Q: The target is a DUF4145 domain-containing protein from a Poribacteria bacterium. Its largely helical site mixes charged side chains with oily ones. How can an antibody Fv cover the oily groups without stranding the charges away from water?

Target: MEKTDTEKLEILLKHWIEHNEEHAKEFGEWAERVKTLGNIAVHDDIGKAVEKMREANEYLLKALMMLER

Starting Fv: VH: EVQLVESGGGLVQPGGSLRLSCAASGFIYKFASTHWVRQSPGKGLEWVARILPSLGIIRYADSVKGRFTISADTSKNTAYLQMNSLRAEDTAIYYCSRLEIISRAIRSYWGQGTLVTVSS VL: DIQMTQSPILLSASVGDRVTITCRASQDIGILLAWYQQRTNGSPRLLIYSASKLASGVPSRFSGSRSGTDFTLTISSLQPEDEADYYCQQLDSTVFTFGAGTKVEIK

Predicted starting complex, target first:
């Protein structure tokens, strides 16, 4: 194993944060399409999911900031 | 190397609006946030708002929530602070600051500040 | 909001003195604490991040430490150019609050 577990986690956290935002953007695009089709309830629920994903990314970013060498 | 330049400050009446700009030059790191920090004359630093555009994150201090809006145009490497319903207590030098997380290190950059005066 | 109680408000010391500035967080923030220096008419400058890590270009006479929710900035041998205001800032919550600041004066 060439990388420590800390180094692996740093790489994974960056990857997870990016992936989460890619999904959040996709969810948001579909929520807007659904709203245009008149389904406000689905739009609101997906919008809430996007909000929660971005909150989760705040904690992942904090974890990234707290990693030691 | 990142350099930050604030602009848009000035004199405005209570209840008025101003839009501040923070233009960044140099390399843009994807996990970099832009912060607005203000300092009233002879007083300490007060954090106002932050934006991390790549992650869709925006946060405000309670004292400005509902009145100020932070935004970014990543194609212009510029962040903005729209300030509405201004009050005398908003009078301050407004700094923009950039916080970057690089390889488990933090780099911090600050502009020179732009003065906002709210007075009748 | 997390309150940062900074002390002292004013510190007067001689060149060569060891200077200690303290911040206490109102709740556990781990190591997510930064220290800044602001000289007269200057912009703030990062000194310490993650409670104890020295920022690039900062002299080694500056150090930071943590005991629970108490954080300390130490200048081991005060120099004339260290005359400035010093601020702590927590980076743990969604809002990034500053301490009220400490003015360091050279006698």
């Amino acid at each position: 194993m060439e990388k420590t577990d800390t180094e692996k986690l740093e790489i994974l956290l960056k990857h997870w944060i990016e992936h989460n935002e890619e999904h959040a953007k996709e969810f948001g695009e579909w929520a807007e399409r659904v709203k245009t089709l008149g389904n406000i309830a689905v739009h609101d629920d997906i919008g809430k999911a996007v909000e929660k994903m971005r909150e989760a990314n705040e904690y992942l970013l904090k974890a990234l900031m707290m990693l030691e060498r | 190397e990142v350099q930050l330049v604030e602009s848009g400050g000035g004199l405005v009446q209570p209840g008025g609006s101003l839009r501040l700009s923070c233009a960044a030059s140099g390399f843009i790191y994807k996990f970099a946030s832009t912060h607005w920090v203000r300092q009233s004359p002879g007083k300490g630093l007060e954090w106002v708002a932050r934006i991390l555009p790549s992650l869709g994150i925006i946060r405000y201090a309670d004292s400005v929530k509902g009145r100020f809006t932070i935004s970014a145009d990543t194609s212009k490497n510029t962040a903005y602070l729209q300030m509405n319903s201004l009050r005398a207590e908003d009078t301050a030098i407004y700094y923009c600051s950039r916080l970057e997380i690089i390889s488990r290190a933090i780099r911090s950059y600050w502009g020179q500040g732009t003065l906002v005066t709210v007075s009748s | 909001d997390i309150q940062m109680t900074q002390s002292p408000i004013l510190l007067s010391a001689s060149v060569g003195d060891r200077v200690t500035i303290t911040c206490r967080a109102s709740q556990d923030i781990g190591i997510l604490l930064a220290w800044y220096q602001q000289r007269t008419n200057g912009s703030p400058r990062l000194l310490i991040y993650s409670a104890s890590k020295l920022a690039s270009g900062v002299p080694s006479r500056f150090s930071g430490s943590r005991s629970g929710t108490d954080f300390t900035l130490t200048i081991s041998s005060l120099q004339p150019e260290d005359e400035a205001d010093y601020y702590c800032q927590q980076l743990d919550s969604t809002v990034f609050t500053f301490g009220a600041g400490t003015k360091v004066e050279i006698k």

A: Each trial probes that balance against the best design so far. The structures and binding effects are model predictions, so experiments might show something different. Numbering is sequential along each chain, and residues without a VH or VL label belong to the target.

Q: Do VH Ser54→Thr and VH Arg59→Ala together make a stronger or weaker binder than the start?

A: Weaker, by prediction. VH Ser54 only grazes Glu21, while VH Arg59 forms a salt bridge with Glu58. Losing that charge pair is a plausible cause, but the variant has no reliable pose and neither mutation is isolated.

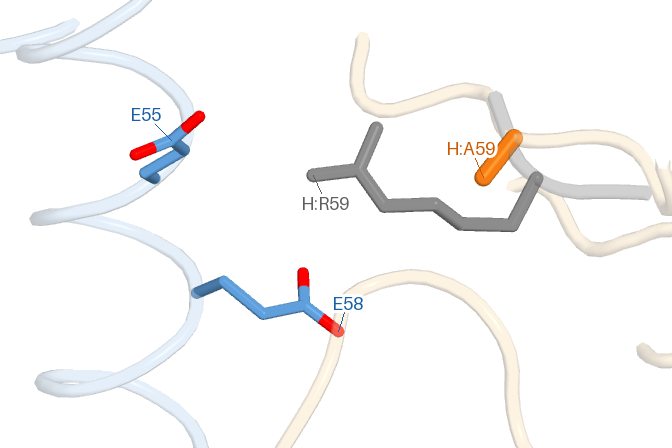
VH Arg59→Ala near Glu55 and Glu58, with the old side chain gray, the new one orange and target residues blue. These views use one predicted model apiece and draw its polar contacts as dashes; only those that persist from model to model count as bonds in the text.

Q: Would VH Phe31→Ile with VH Arg50→Tyr help or hurt?

A: Hurt, in the model. VH Phe31 rests against Lys14, Ile17, Glu18 and Leu64, and VH Arg50 also pairs with Glu58. Either the lost ring or the lost charge could matter; the variant's placement is too uncertain to say.

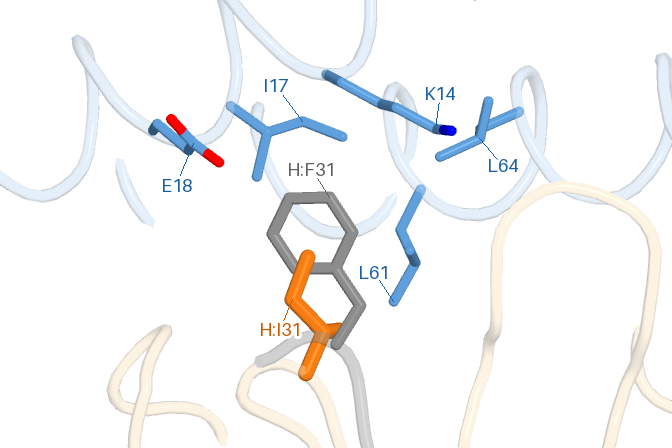
VH Phe31→Ile beside Lys14, Ile17, Glu18, Leu61 and Leu64.

Q: Is VH Phe31→Gln alone positive, negative or null for affinity?

A: Negative, the prediction suggests. No dependable pose emerges, but a polar amide is probably a poor substitute for a ring covering Ile17 and Leu64.

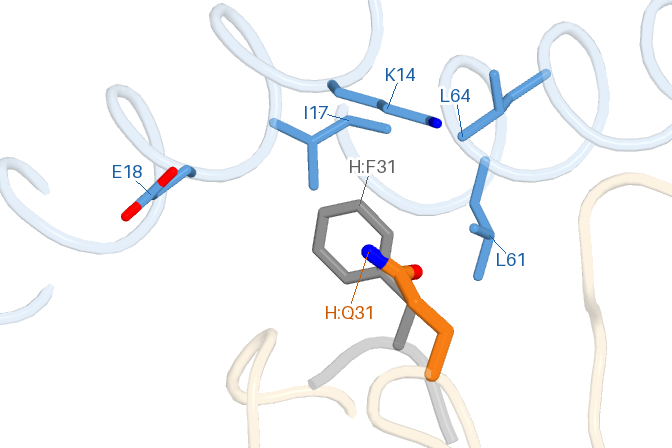
VH Phe31→Gln beside Lys14, Ile17, Glu18, Leu61 and Leu64.

Q: Does VH Gly56→His with VL Gly30→Glu weaken or strengthen the grip?

A: It is predicted to strengthen it, and both carry forward. VH Gly56 hardly reaches Glu21 and Arg54; histidine packs against both and hydrogen-bonds to Glu21. VL Gly30 has no lasting contact, whereas glutamate lies against Met66. Both add a side chain where there was none, so either may contribute.

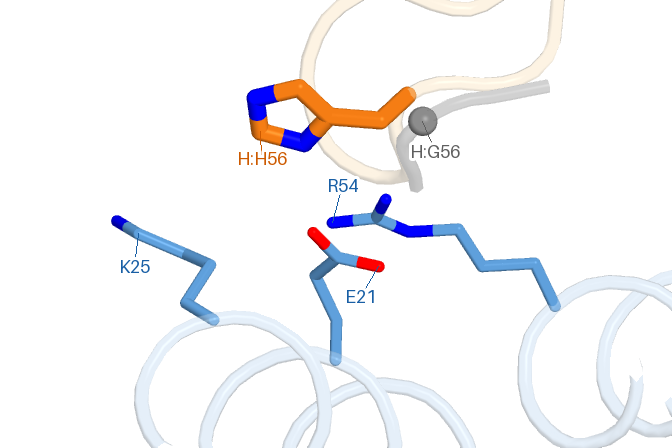
VH Gly56→His near Glu21, Lys25 and Arg54.

Q: Is the binder worse after VL Asp92→Tyr?

A: No, its computed binding is about the same, and aspartate stays. The salt bridge to Lys62 disappears, but the backbone hydrogen bond to it survives, suggesting that the charge pair adds little.

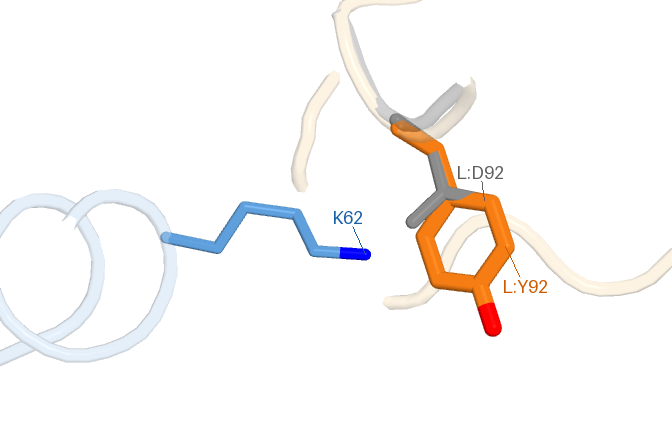
VL Asp92→Tyr beside Lys62.

Q: Is the VL Thr94→Phe variant stronger or weaker than the best design so far?

A: Stronger, as modelled, and it is kept. Threonine just brushes Glu58, while the ring spreads over Glu55, Glu58 and Tyr59. Even glutamates have carbon stems to pack against, which may explain the gain. Elsewhere, VH Ser103 gains a hydrogen bond to Glu10.

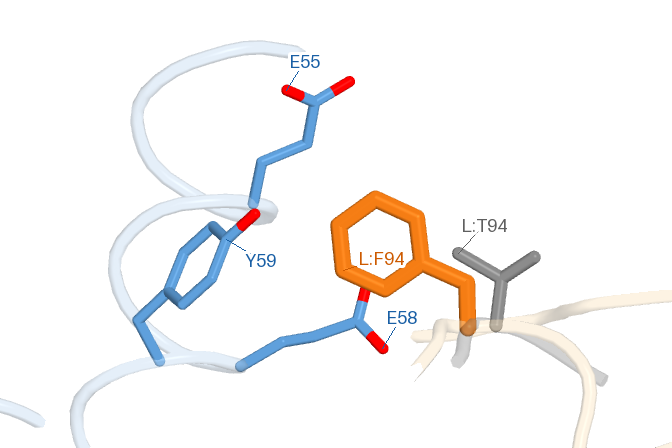
VL Thr94→Phe beside Glu55, Glu58 and Tyr59.

Q: Would VH Leu55→Lys help or hurt?

A: It is expected to hurt badly. Leucine nestles against Ile17, Glu21 and Leu61, and the variant has no trustworthy pose. Despite the nearby glutamate, a charge probably sits poorly against those two oily residues.

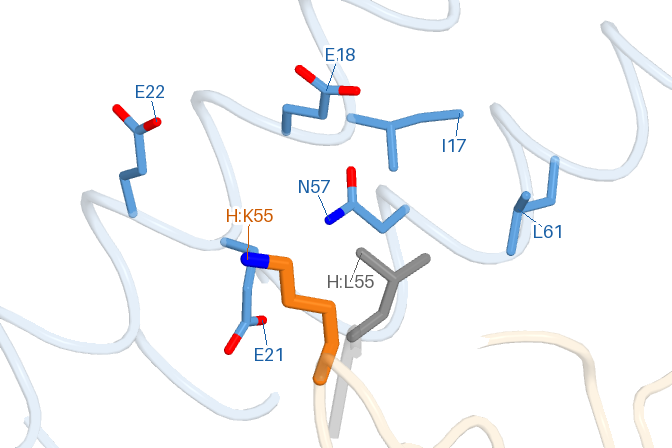
VH Leu55→Lys, overlaid on the earlier design's pose, near Ile17, Glu21 and Leu61.

Q: How does VH Ser103→Asn rate for affinity?

A: Most likely null, by prediction, so serine stays. Asparagine gives up the hydrogen bond to Glu10 and only skims Glu10 and Arg69. That bond seems dispensable.

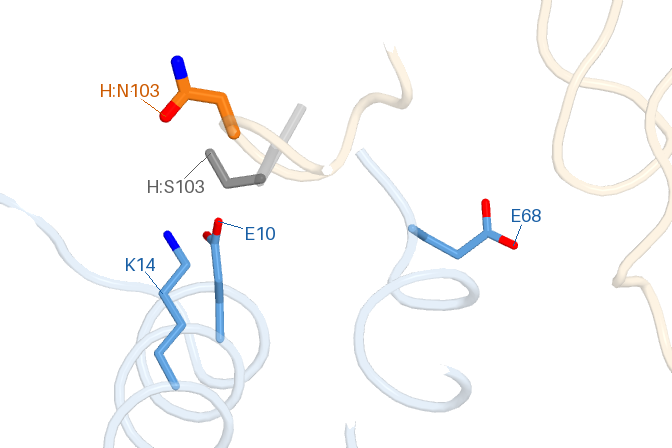
VH Ser103→Asn near Glu10, Lys14 and Glu68.

Q: What does VH Phe31→Ala do to the grip?

A: It weakens the modelled grip. The ring covers Lys14, Ile17 and Leu61 at this stage, while alanine holds no stable contact. VH Lys30 also loses its salt bridge to Glu18, and VH Arg104 replaces VH Ile101 against Leu64. A methyl group appears too small for this patch.

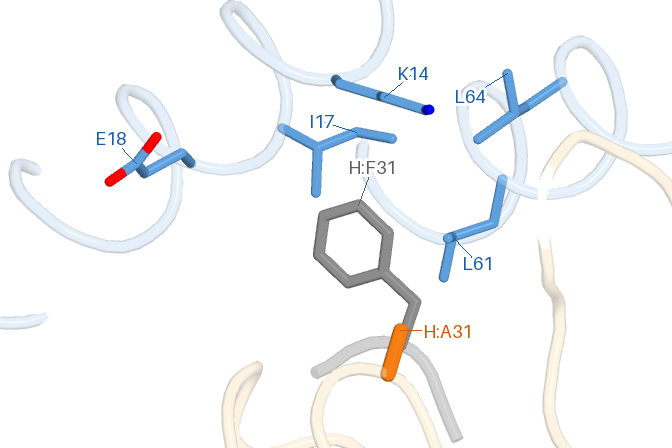
VH Phe31→Ala beside Lys14, Ile17, Glu18, Leu61 and Leu64.

Q: Is binding worse after VH His56→Asp, VH Ser103→Asn and VH Ala105→Lys?

A: Yes, it is predicted to be worse. VH Asp56 gains a salt bridge to Arg54 but loses the hydrogen bond to Glu21, which it may repel. VH Asn103 again drops the Glu10 bond, which matters little alone, and VH position 105 engages nothing consistently either way. The aspartate is a suspect, though it is not isolated.

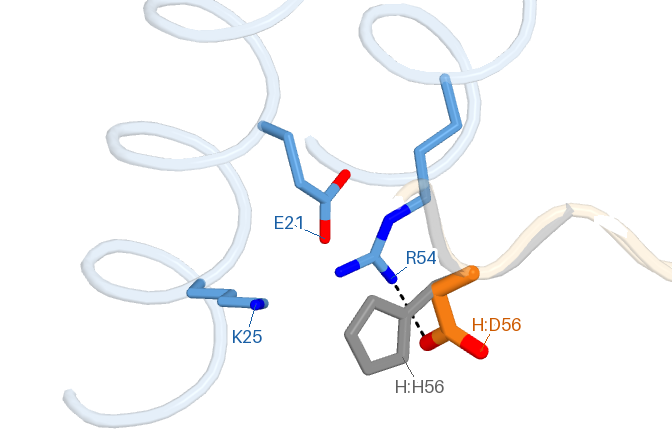
VH His56→Asp near Glu21, Lys25 and Arg54.

Q: Is the VL Phe94→Tyr variant stronger or weaker?

A: Weaker, the model says. Tyrosine keeps Glu55 and Glu58 but loses the packing against Tyr59, and VH Ser103 lets go of Glu10. The added hydroxyl may keep the ring from seating as well.

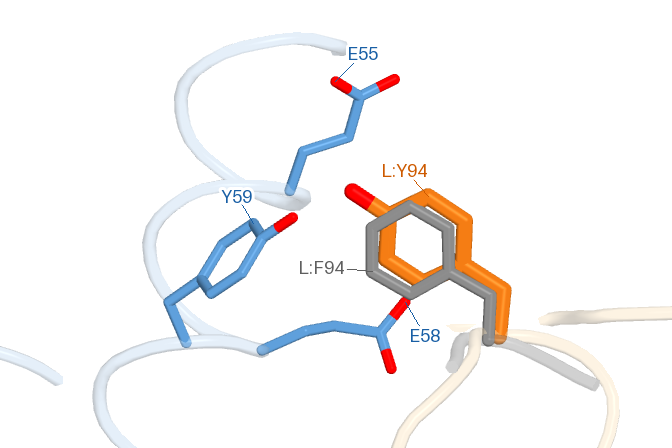
VL Phe94→Tyr beside Glu55, Glu58 and Tyr59.

Q: Would VH Phe31→Tyr, VH Arg59→Met and VL Asp92→Tyr help or hurt?

A: They hurt predicted binding severely. VH Tyr31 leaves Lys14, Ile17 and Leu61, merely grazing Glu18. VH Met59 cannot form the Glu58 salt bridge, and VL Tyr92 trades its bonds to Lys62 for packing. A new hydrogen bond from VH His56 to Arg54 does not compensate. Since the VL mutation is neutral alone, the VH pair seems likelier to blame.

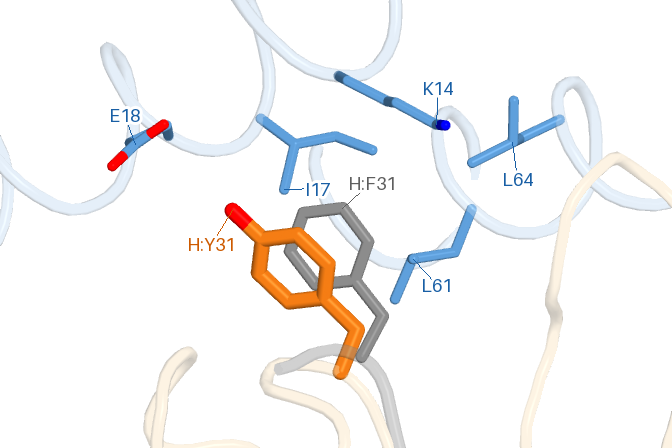
VH Phe31→Tyr beside Lys14, Ile17, Glu18, Leu61 and Leu64.

Q: How do VH Arg50→Leu and VH Leu55→Arg rate together?

A: Strongly negative for computed affinity, with no convincing pose. One removes a partner of Glu58; the other puts a charge where leucine meets Ile17 and Leu61. This echoes the lysine trial at VH position 55, though both mutations may contribute.

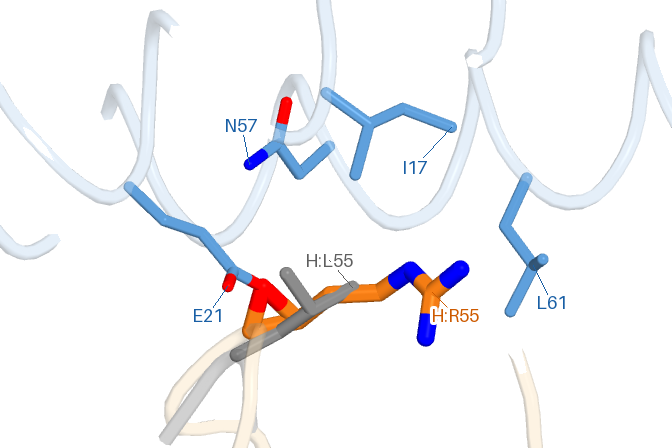
VH Leu55→Arg near Ile17, Glu21, Asn57 and Leu61.

Q: Do VH Ile102→Asp, VH Ala105→Pro and VL Asp92→Tyr weaken or strengthen the grip?

A: They strengthen it in the prediction, and all three carry forward. VH Asp102 makes a backbone hydrogen bond to Arg69, where isoleucine had no persistent contact. VH Pro105, like alanine, has none, and VL Tyr92 keeps only the backbone bond to Lys62.

VH Ile101 leaves Leu64 and VH Ser103 leaves Glu10, but VH Arg104 now hydrogen-bonds to the backbones of Leu64, Met65 and Leu67. Carbonyls at a helix end suit a positive donor. The VH mutations may shape the loop for this, though their shares are unknown.

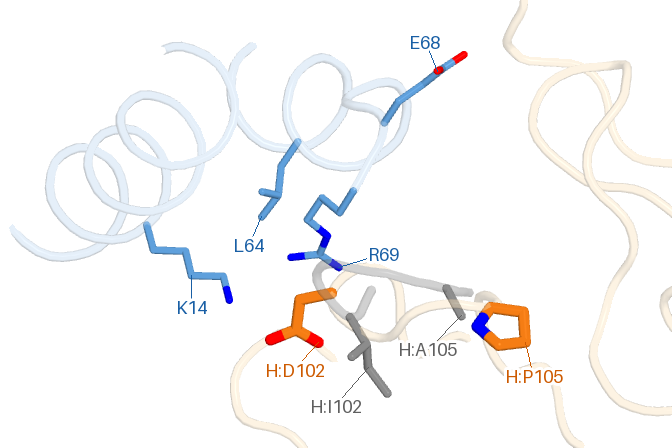
VH Ile102→Asp and VH Ala105→Pro near Lys14, Leu64, Glu68 and Arg69.

Q: Is the binder worse after VL Ser50→Tyr, VL Lys53→Leu and VL Tyr92→Phe?

A: Yes, its expected affinity falls. VL Tyr50 packs against Met65, which serine scarcely reaches, and VL Phe92 retains the backbone bond to Lys62. However, VL Leu53 loses both packing and a salt bridge with Glu68, while VH Phe31 slips off Leu64 and VH Ile101 off Leu61. These losses may outweigh the added packing.

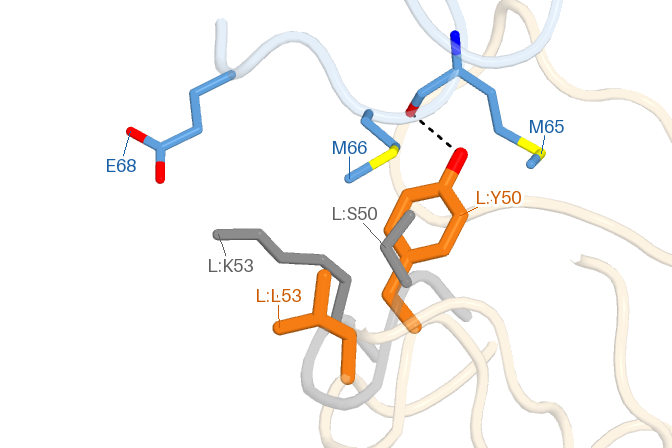
VL Ser50→Tyr and VL Lys53→Leu near Met65, Met66 and Glu68.

Q: Do VH Phe31→Leu, VL Leu32→Pro and VL Leu91→Val give a stronger or weaker binder?

A: Much weaker, as computed. VH Leu31 loses Lys14 and Ile17 and only brushes Leu61 and Leu64. VL Pro32 keeps Met66 but gives up Lys62 and Met65, and VL Val91 loses a faint touch on Met65. Neighbouring contacts shift too. Smaller side chains probably leave both oily patches poorly covered.

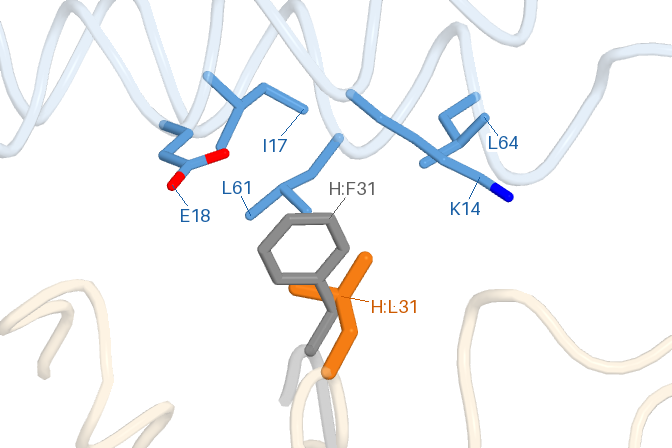
VH Phe31→Leu beside Lys14, Ile17, Glu18, Leu61 and Leu64.

Q: Would VH Arg50→Met with VL Lys53→Arg help or hurt?

A: Hurt, according to the model. VL Arg53 preserves the Glu68 salt bridge, though not the packing. VH Met50 loses the Glu58 bridge, and VH Ile57 also comes off Glu58. That lost charge pair is a likely cost, but it is not tested alone.

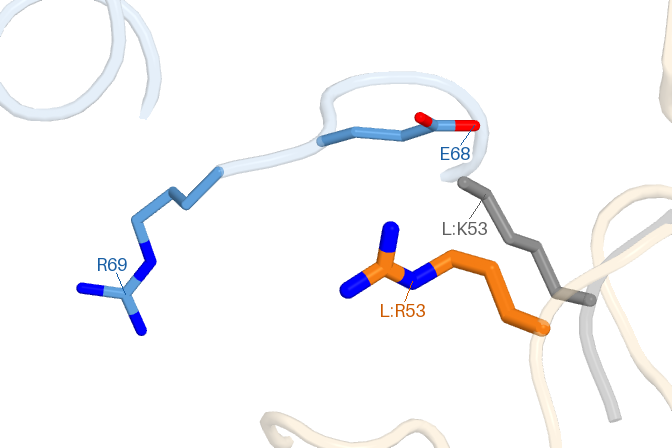
VL Lys53→Arg near Glu68 and Arg69.

Q: Which design comes out best overall?

A: The one with VH Gly56→His, VH Ile102→Asp, VH Ala105→Pro, VL Gly30→Glu, VL Asp92→Tyr and VL Thr94→Phe. It is predicted to bind far better than the start, with moderate confidence in its interface.

Final Fv: VH: EVQLVESGGGLVQPGGSLRLSCAASGFIYKFASTHWVRQSPGKGLEWVARILPSLHIIRYADSVKGRFTISADTSKNTAYLQMNSLRAEDTAIYYCSRLEIDSRPIRSYWGQGTLVTVSS VL: DIQMTQSPILLSASVGDRVTITCRASQDIEILLAWYQQRTNGSPRLLIYSASKLASGVPSRFSGSRSGTDFTLTISSLQPEDEADYYCQQLYSFVFTFGAGTKVEIK

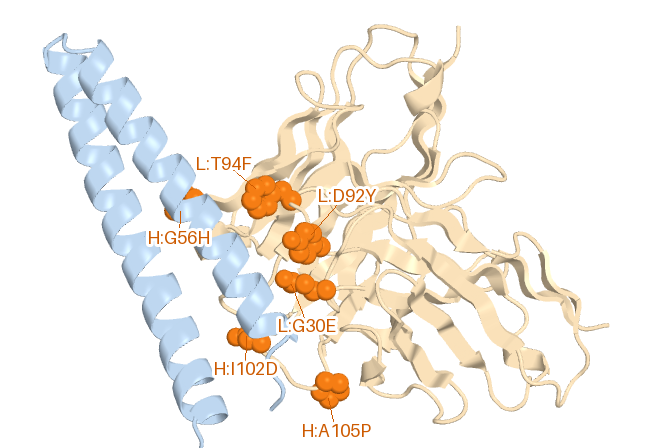
The final complex, with the target pale blue, the binder pale orange and side chains that differ from the start as orange spheres.

Q: What does this target want from a binder?

A: The predictions favor nonpolar cover for its oily patches: VH Phe31 and VH Leu55 over the Ile17 and Leu61 region, and VH Ile101, VH Ile106, VL Ile31 and VL Leu32 around Met65 and Met66. VL position 94 does best with a plain phenyl ring against Tyr59.

The favored designs also meet the acids with positive partners: VH Arg50 and VH Arg59 at Glu58, VH Lys30 at Glu18 and VL Lys53 at Glu68. VH His56 hydrogen-bonds to Glu21 and VH Arg104 to the backbone at the helix end, though support for these polar contacts comes from combined mutations or structure alone. VL position 92 and VH position 103 look more tolerant.

The predictions argue against shrinking VH Phe31 or making it polar, putting a positive charge at VH position 55, adding a hydroxyl to VL Phe94, and stripping Glu58 or Glu68 of their partners.